A glutamine projects from a helix in the middle of this binding site, with a hydrophobic patch beside it and an exposed strand beyond. It belongs to the target, a PqqD family protein from an Ignavibacteria bacterium (possibly one domain of it), and the binder was a nanobody. Nothing was measured in a lab; every structure and every effect described here came from a model's prediction.

Target sequence: MIKSIFKKLSKQKTRIQNQVNLYDLIPQRNFEYEINKENLVNILVPKFSNKFLVQNLLPRLKAPYIKIKLDEIGSAVWLEIDGQKNVGEIARQLEERFGERIQPIEERLAKFFAQLNSNKFITFKKKE

Starting nanobody: EVQLVESGGGLVQPGGSLRLSCAASGRTFSIYNMAWFRQAPGQEREFVAGISDPFGTTLYADSVRGRFTNSRDNSKNTLYLQMNSLRAEDTAVYYCAASRSNIILEMLLPGAMDYWGQGTLVTVSS

Co-folded model of the target and the binder:
């Protein structure tokens, strides 16, 4: 019953989501990170991303992380993700910092946040 | 279609450096992932280094981390691999590959790549 309800809502939600502005969504990080020697972000992704295997195997394997290194601008975006600011607020802060270097900011951030979400590096929540 | 052309391979002594280039042309606007793979004689292709749009997200094989640096020229659709501190075991044909997928970890998988270059030979020998 719950899955059937989600299927119906998903079809309706697809039409509604086409109207939802990415800039209103609030990103939240799903993975730990470190600052490397170049002062850039490495996202730490466990090699076993399967939920069951992570719970049962990762602690036993001394498992290394896969390190996903972000460039200067990508690192700045990642560090602004605090679970409180929406994408629009993040975009304004980054535009102030980087100016022309981040343009065209709307297209580039949309691609980046979609990439982060598709890779499960973030989730979105909607505020109010 | 997308075409990928590698250049910059050659013969170098151990400890030396080389810079590989991969020029992408054609309908490159849909490409997220670009990666270097290498294949030594009798071996399968293995991932070396990758970079993903839009903000140059990079990933390295453990065997090259700290020695190789991947970078991209945003204006020329050109991927570079700076290879320093080369070793005999780095000898291989190096391939550039590209994918339309925005799943970053798929760049580790040769089978997930949509386009391939012809390769450039790197020989590290004293």
């Amino acid at each position: 019953m719950i899955k059937s309800i989600f299927k119906k809502l998903s079809k309706q939600k697809t039409r509604i989501q086409n109207q939802v502005n990415l800039y209103d969504l609030i990103p939240q990080r799903n993975f730990e990170y470190e600052i490397n020697k170049e002062n850039l972000v490495n996202i730490l992704v466990p090699k076993f991303s399967n939920k069951f295997l992570v719970q049962n195997l990762l602690p036993r394997l001394k498992a290394p992380y896969i390190k996903i290194k972000l460039d200067e601008i990508g690192s700045a975006v990642w560090l602004e993700i605090d679970g409180q600011k929406n994408v629009g607020e993040i975009a304004r802060q980054l535009e102030e910092r980087f100016g022309e270097r981040i343009q065209p900011i709307e297209e580039r951030l949309a691609k980046f946040f979609a990439q982060l979400n598709s890779n499960k590096f973030i989730t979105f929540k909607k505020k109010e | 279609e997308v075409q990928l052309v590698e250049s910059g391979g050659g013969l170098v002594q151990p400890g030396g450096s080389l810079r590989l280039s991969c020029a992408a042309s054609g309908r490159t606007f849909s490409i997220y992932n670009m990666a270097w793979f290498r294949q030594a004689p009798g071996q399968e292709r293995e991932f070396v280094a990758g970079i993903s749009d839009p903000f140059g997200t990079t990933l390295y094989a453990d065997s090259v981390r700290g020695r190789f640096t991947n970078s991209r020229d945003n204006s020329k659709n050109t991927l570079y691999l700076q290879m320093n501190s080369l070793r005999a075991e780095d000898t291989a044909v190096y391939y550039c590959a590209a994918s339309r997928s925005n799943i970053i970890l798929e760049m580790l998988l040769p089978g997930a790549m949509d386009y391939w270059g012809q390769g450039t030979l790197v020989t590290v020998s004293s």

Numbering runs sequentially along each chain, not by an antibody scheme. At the start, the binder's CDR2 loop hydrogen-bonded to that glutamine, Gln115, set Phe55 in the hydrophobic patch, and paired its backbone with target Lys69 and Asp71. CDR3 lay against target Ile66, Ile68, Ser118 and Asn119. Each variant changed the parent sequence, the best design up to that point, and was compared with it.

Asn102Asp, in CDR3, improved predicted binding and was carried forward. Like the asparagine, the aspartate hydrogen-bonded to target Ser118 and made a backbone hydrogen bond with Asn119, so these contacts do not explain the gain. A negative charge may suit this lysine-rich target.

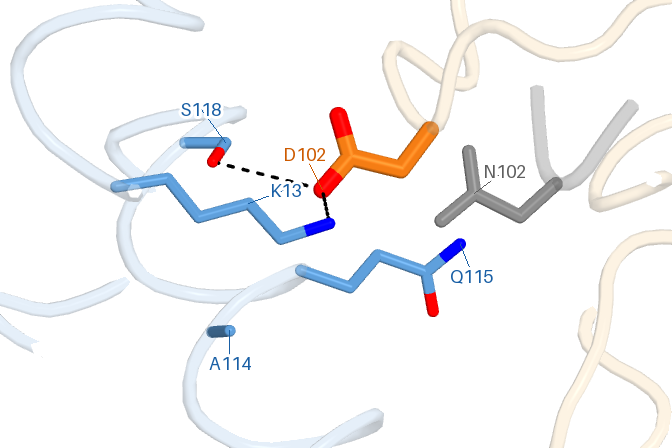
Asn102Asp near target Lys13, Gln115 and Ser118, with the old side chain gray, the new one orange and target residues blue. Only one of the repeated predictions is pictured each time, with dashes for its possible hydrogen bonds; some don't hold up in repeat predictions, and the text doesn't count them.

With Ser52Arg in CDR2 and Ile104Gln in CDR3, predicted affinity fell sharply. The model could not place this variant reliably, so its contacts are unknown. In the parent, Ser52 hydrogen-bonded to target Gln115, and Ile104 rested on Ile68, Gln115, Asn119 and Phe121. Crowding by arginine or a polar amide in a largely hydrophobic spot could each be responsible.

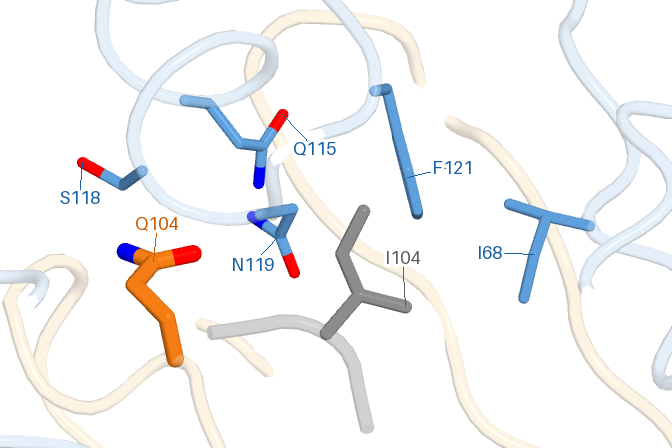
Ile104Gln, laid onto the parent's pose, with target Ile68, Gln115, Asn119 and Phe121.

Tyr32Trp in CDR1, together with Leu108Phe in CDR3, left predicted binding essentially unchanged, and neither was kept. Tryptophan lay against target Lys111 and Gln115, which tyrosine had only grazed, and phenylalanine reached Ile66. A backbone hydrogen bond to Gln115 was lost at binder Asp53 and gained at Asp102. More contact did not translate into a better design.

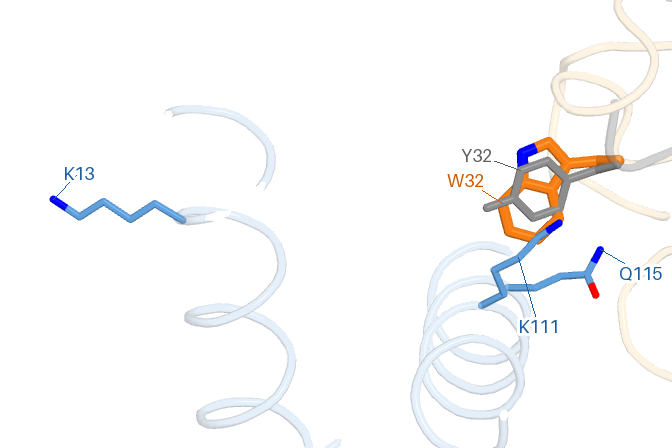
Tyr32Trp beside target Lys13, Lys111 and Gln115.

The variant combining Thr57Glu and Asp102Tyr was far less likely to bind, by the model. The nanobody shifted, and Tyr102 left target Ser118 and Asn119 for the region around Asp71, Ile73, Arg108 and Phe112. Binder position 57, which had rested on target Leu70, now held a negative charge near target Glu38. Both that repulsion and the displaced CDR3 are plausible causes.

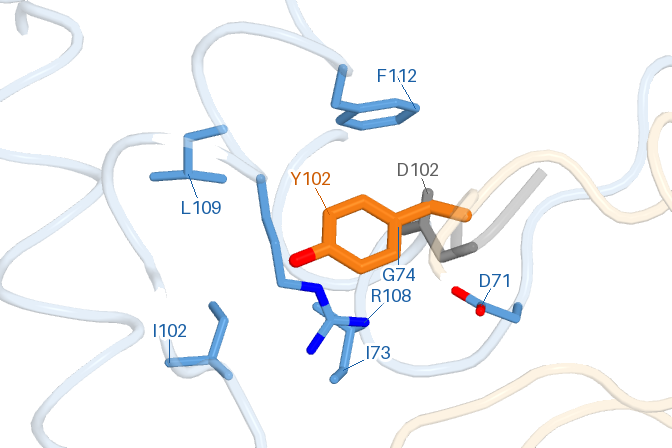
Asp102Tyr, with the old binder laid onto the new pose, among target Asp71, Ile73, Arg108 and Phe112.

Pro54Gln and Thr58Gly, both in CDR2, reduced predicted binding. Glutamine still touched target Lys111 and Phe112, and glycine kept the backbone pairing with Lys69. The loop gained hydrogen bonds to target Asp71 but lost the one from binder Asp53 to Gln115. Since both changes give the backbone more freedom, a floppier loop may have been the cost.

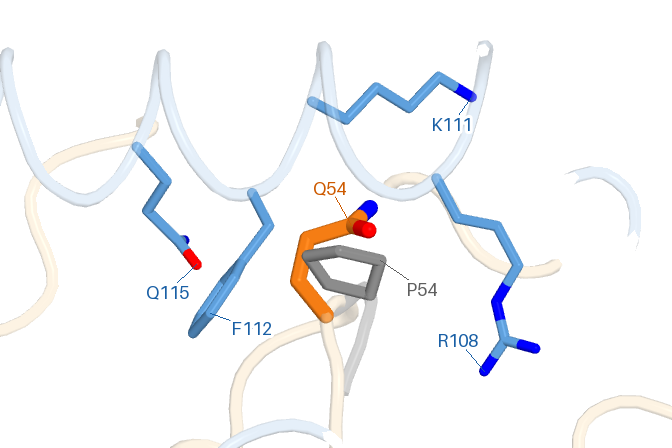
Pro54Gln against target Lys111, Phe112 and Gln115.

Predicted affinity rose with Phe29Ser in CDR1 and Gly56Ser in CDR2, and both entered the parent sequence. Position 29 had no lasting contact with the target in either form. Gly56 had only brushed target Lys69 and Asp71, whereas serine settled against Asp71 with a backbone hydrogen bond, although binder Ile104 lost touch with target Phe121. The Asp71 contact is the visible candidate for the gain, but neither change was tested alone.

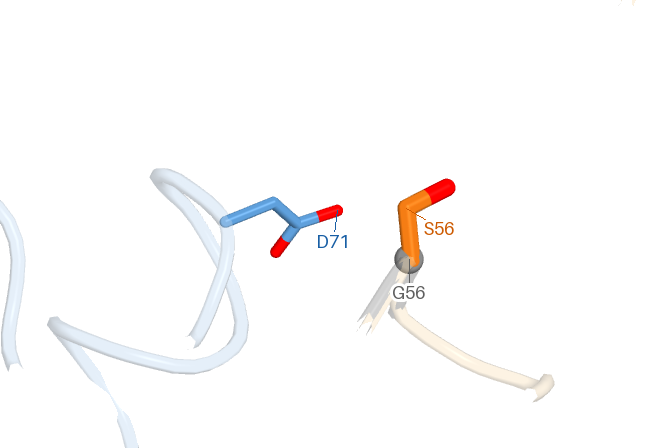
Gly56Ser next to target Asp71.

Pairing Thr57Val with Asp102Tyr greatly reduced predicted binding. Valine lay on target Leu70 as threonine had. Tyrosine kept the backbone bond with Asn119, but lost aspartate's hydrogen bond to Ser118 and its contact with Gln115. Binder Ser56 also lost its bond to target Asp71, and Ile104 left target Ile68 while regaining Phe121. Two poor variants now shared Tyr102, which casts suspicion on it, though both also changed Thr57.

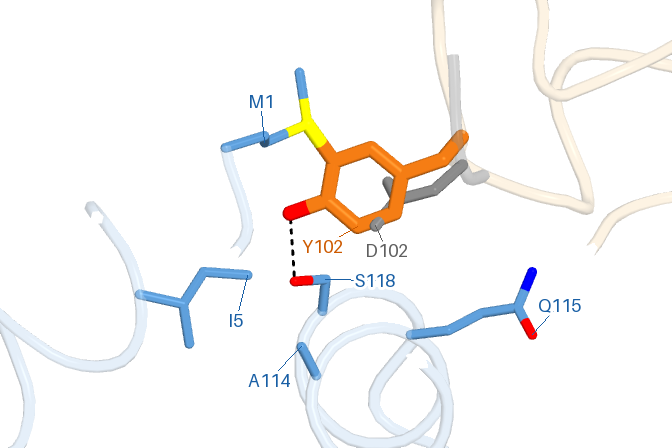
Asp102Tyr near target Ala114, Gln115 and Ser118.

Thr58Asp alone made the nanobody much less likely to bind, by the model. Aspartate preserved the backbone pairing with target Lys69 and added contact with that lysine, which looks attractive on paper. However, binder Ser56 lost its hydrogen bond to target Asp71, even as Phe55 gained one. Threonine favors an extended strand and aspartate does not, so the change may have unsettled this stretch of CDR2.

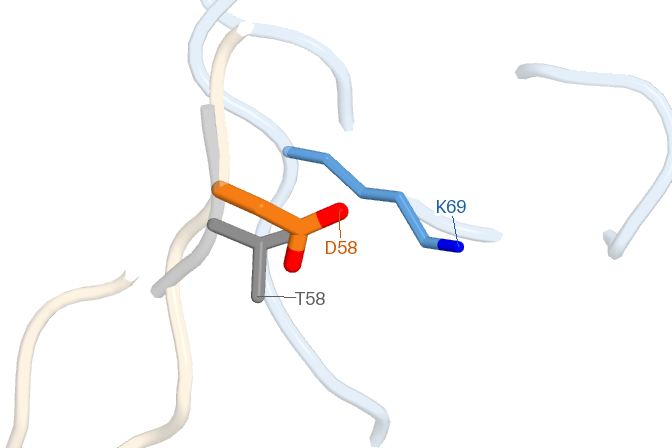
Thr58Asp alongside target Lys69.

Ser52Tyr with Leu108Phe brought a large fall in predicted affinity. Tyrosine hydrogen-bonded to target Asn119 as well as Gln115, and phenylalanine again met Ile66, but the whole pose moved. Binder Phe55 lost target Leu109, and Ser56 came away from Asp71. Leu108Phe had been tolerated in an earlier pair, so the likelier culprit was a ring too large for the serine's space.

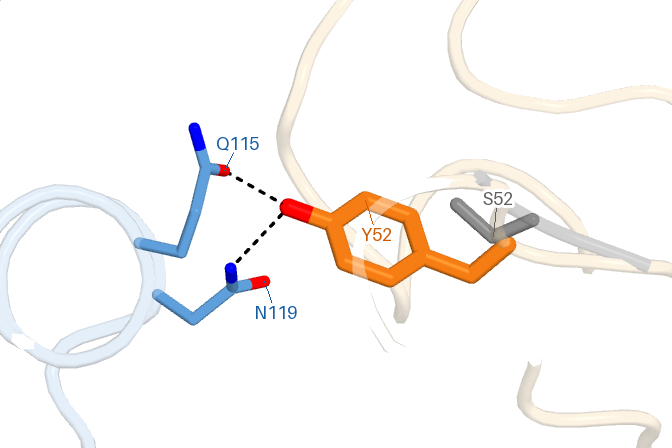
Ser52Tyr, with the old binder laid onto the new pose, by target Gln115 and Asn119.

The single change Ile104Ala strongly reduced predicted binding. Alanine retained the backbone bond with target Asn119 but gave up isoleucine's packing against Ile68, Gln115 and Asn119. The pose shifted, and binder Ser52 and Asp53 both lost their hydrogen bonds to Gln115. The isoleucine's bulk apparently bridged the target's strand and helix, helping to hold CDR2 in place too.

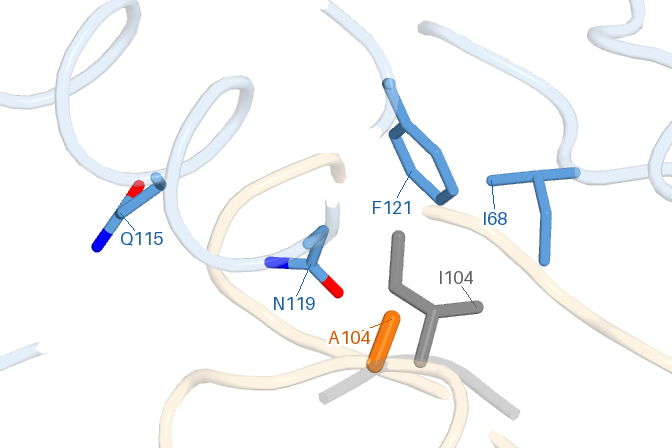
Ile104Ala among target Ile68, Gln115, Asn119 and Phe121.

A variant with Thr58Ile and Leu59Glu was less likely to bind, by the model. Isoleucine touched target Ile68 but no longer paired with the Lys69 backbone, and glutamate abandoned the contact that leucine had made with Ile68. Binder Thr57 lost target Leu70, and Ser56 its bond to Asp71. CDR2 seems to have loosened from the strand, perhaps because a charge was a poor match for its hydrophobic face.

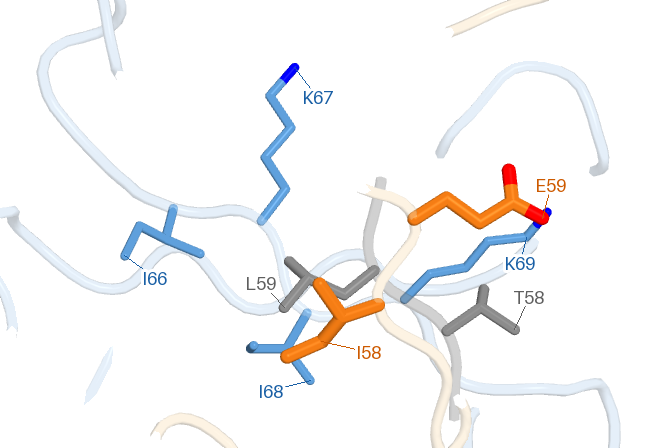
Thr58Ile and Leu59Glu along target Ile66, Lys67, Ile68 and Lys69.

Predicted affinity dropped steeply with Phe55Trp and Thr58Trp. Trp55 kept phenylalanine's contacts with target Ile73, Arg108, Leu109 and Phe112, lost Gly74, and reached Val77 and Ile102. Trp58 maintained the backbone pairing and leaned on target Lys69. The contacts offer no clear reason for the loss, though either large ring may have been awkward to accommodate.

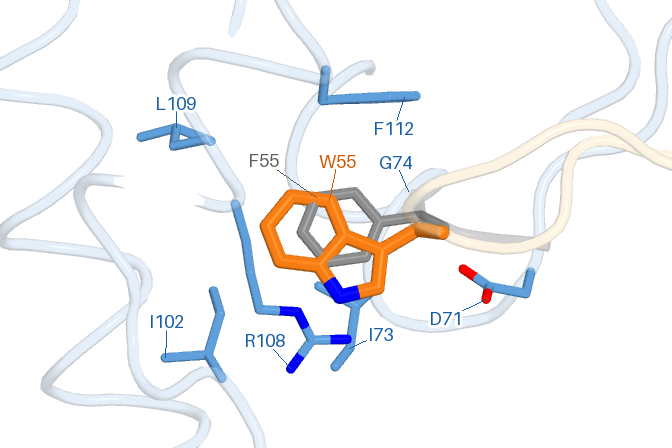
Phe55Trp among target Ile73, Ile102, Arg108, Leu109 and Phe112.

Asp53Ser in CDR2 and Leu109Asn in CDR3 improved predicted binding, and both joined the parent sequence. Serine kept the backbone hydrogen bond to target Gln115, binder position 109 stayed off the target, and Phe55 lost its contact with target Gly74. None of this accounts for the gain, which may have come from effects on the loops themselves.

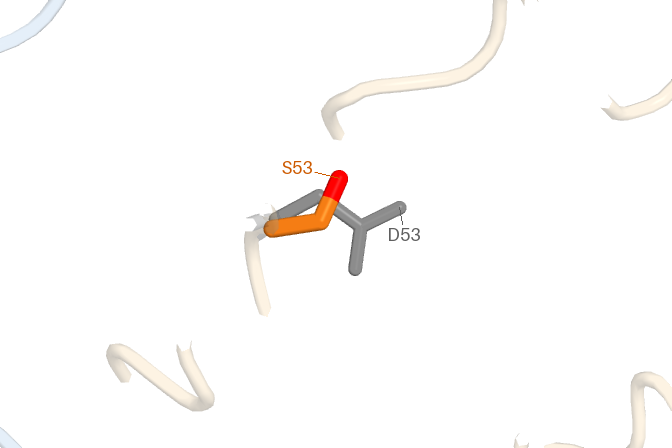
Asp53Ser, with no target residue close enough to be drawn.

With Phe55Gly and Ser56Gly, the nanobody was far less likely to bind, by the model. Removing the ring vacated the patch formed by target Ile73, Arg108, Leu109 and Phe112, and removing the serine cost its hydrogen bonds with Asp71. Both glycines merely skimmed the surface. Earlier parents had managed with Gly56, so the missing ring probably mattered more.

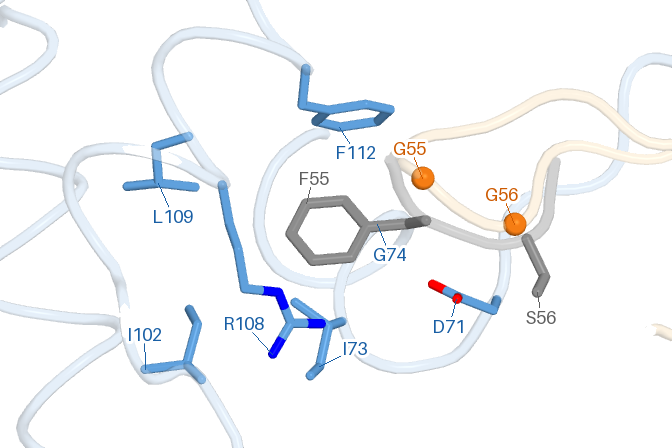
Phe55Gly and Ser56Gly facing target Asp71, Ile73, Arg108, Leu109 and Phe112.

Phe55Ile with Thr58Pro also lowered predicted affinity by a wide margin. In a shifted pose, isoleucine kept target Phe112 but traded Ile73, Arg108 and Leu109 for Gln115, Leu116 and Phe121. Proline, which has no backbone NH to donate, lost the pairing with target Lys69. Binder Ser53 and Ser56 lost their bonds to target Gln115 and Asp71, respectively. Either change could have dislodged the loop.

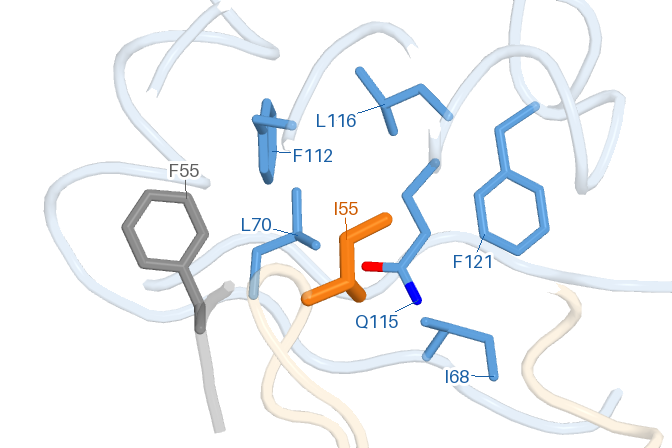
Phe55Ile, with the old binder laid onto the new pose, near target Phe112, Gln115, Leu116 and Phe121.

The best design overall carried Phe29Ser, Asp53Ser, Gly56Ser, Asn102Asp and Leu109Asn. Its predicted binding was greatly improved over the start, and the model was confident of its interface. That interface included a salt bridge from framework Asp62 to target Lys47, while binder Asp102 now lay against target Gln115 and no longer hydrogen-bonded to Ser118.

Final nanobody: EVQLVESGGGLVQPGGSLRLSCAASGRTSSIYNMAWFRQAPGQEREFVAGISSPFSTTLYADSVRGRFTNSRDNSKNTLYLQMNSLRAEDTAVYYCAASRSDIILEMLNPGAMDYWGQGTLVTVSS

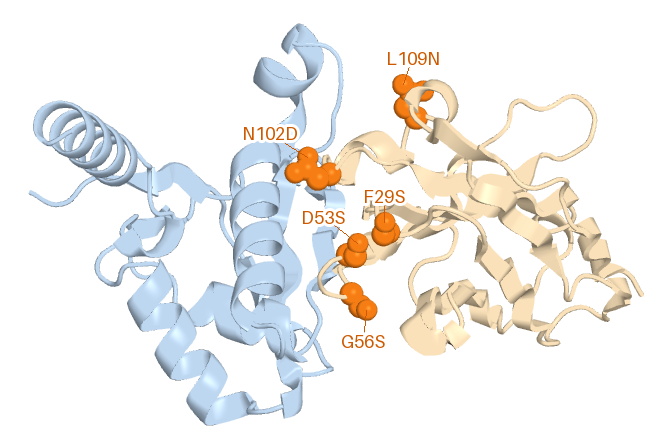
The whole final complex, with the target pale blue, the binder pale orange and side chains that differ from the start as orange spheres.

For this target, the predictions favor a binder with two hydrophobic anchors: phenylalanine at position 55, in the patch around target Ile73, Leu109 and Phe112, and isoleucine at 104, between target Ile68 and Gln115. They favor small polar residues around these, with serines at binder positions 52 and 53 engaging target Gln115, serine at 56 against Asp71, and aspartate at 102 near Asn119. Binder Pro54 is best left against target Phe112, and Thr57, Thr58 and Leu59 along the target's strand, where backbone pairing with Lys69 is flanked by contacts with Leu70 and Ile68.

The clearest changes to avoid, because they were tested alone, are trimming binder Ile104 to alanine and putting aspartate at 58. Paired changes also argue against bulky residues at 52 or 102, negative charges at 57 or 59, and the other replacements tried at 55 and 58. Extra contacts from larger side chains brought no predicted benefit in these variants, so the modelled preference is for modest changes that keep both anchors and the strand pairing in place.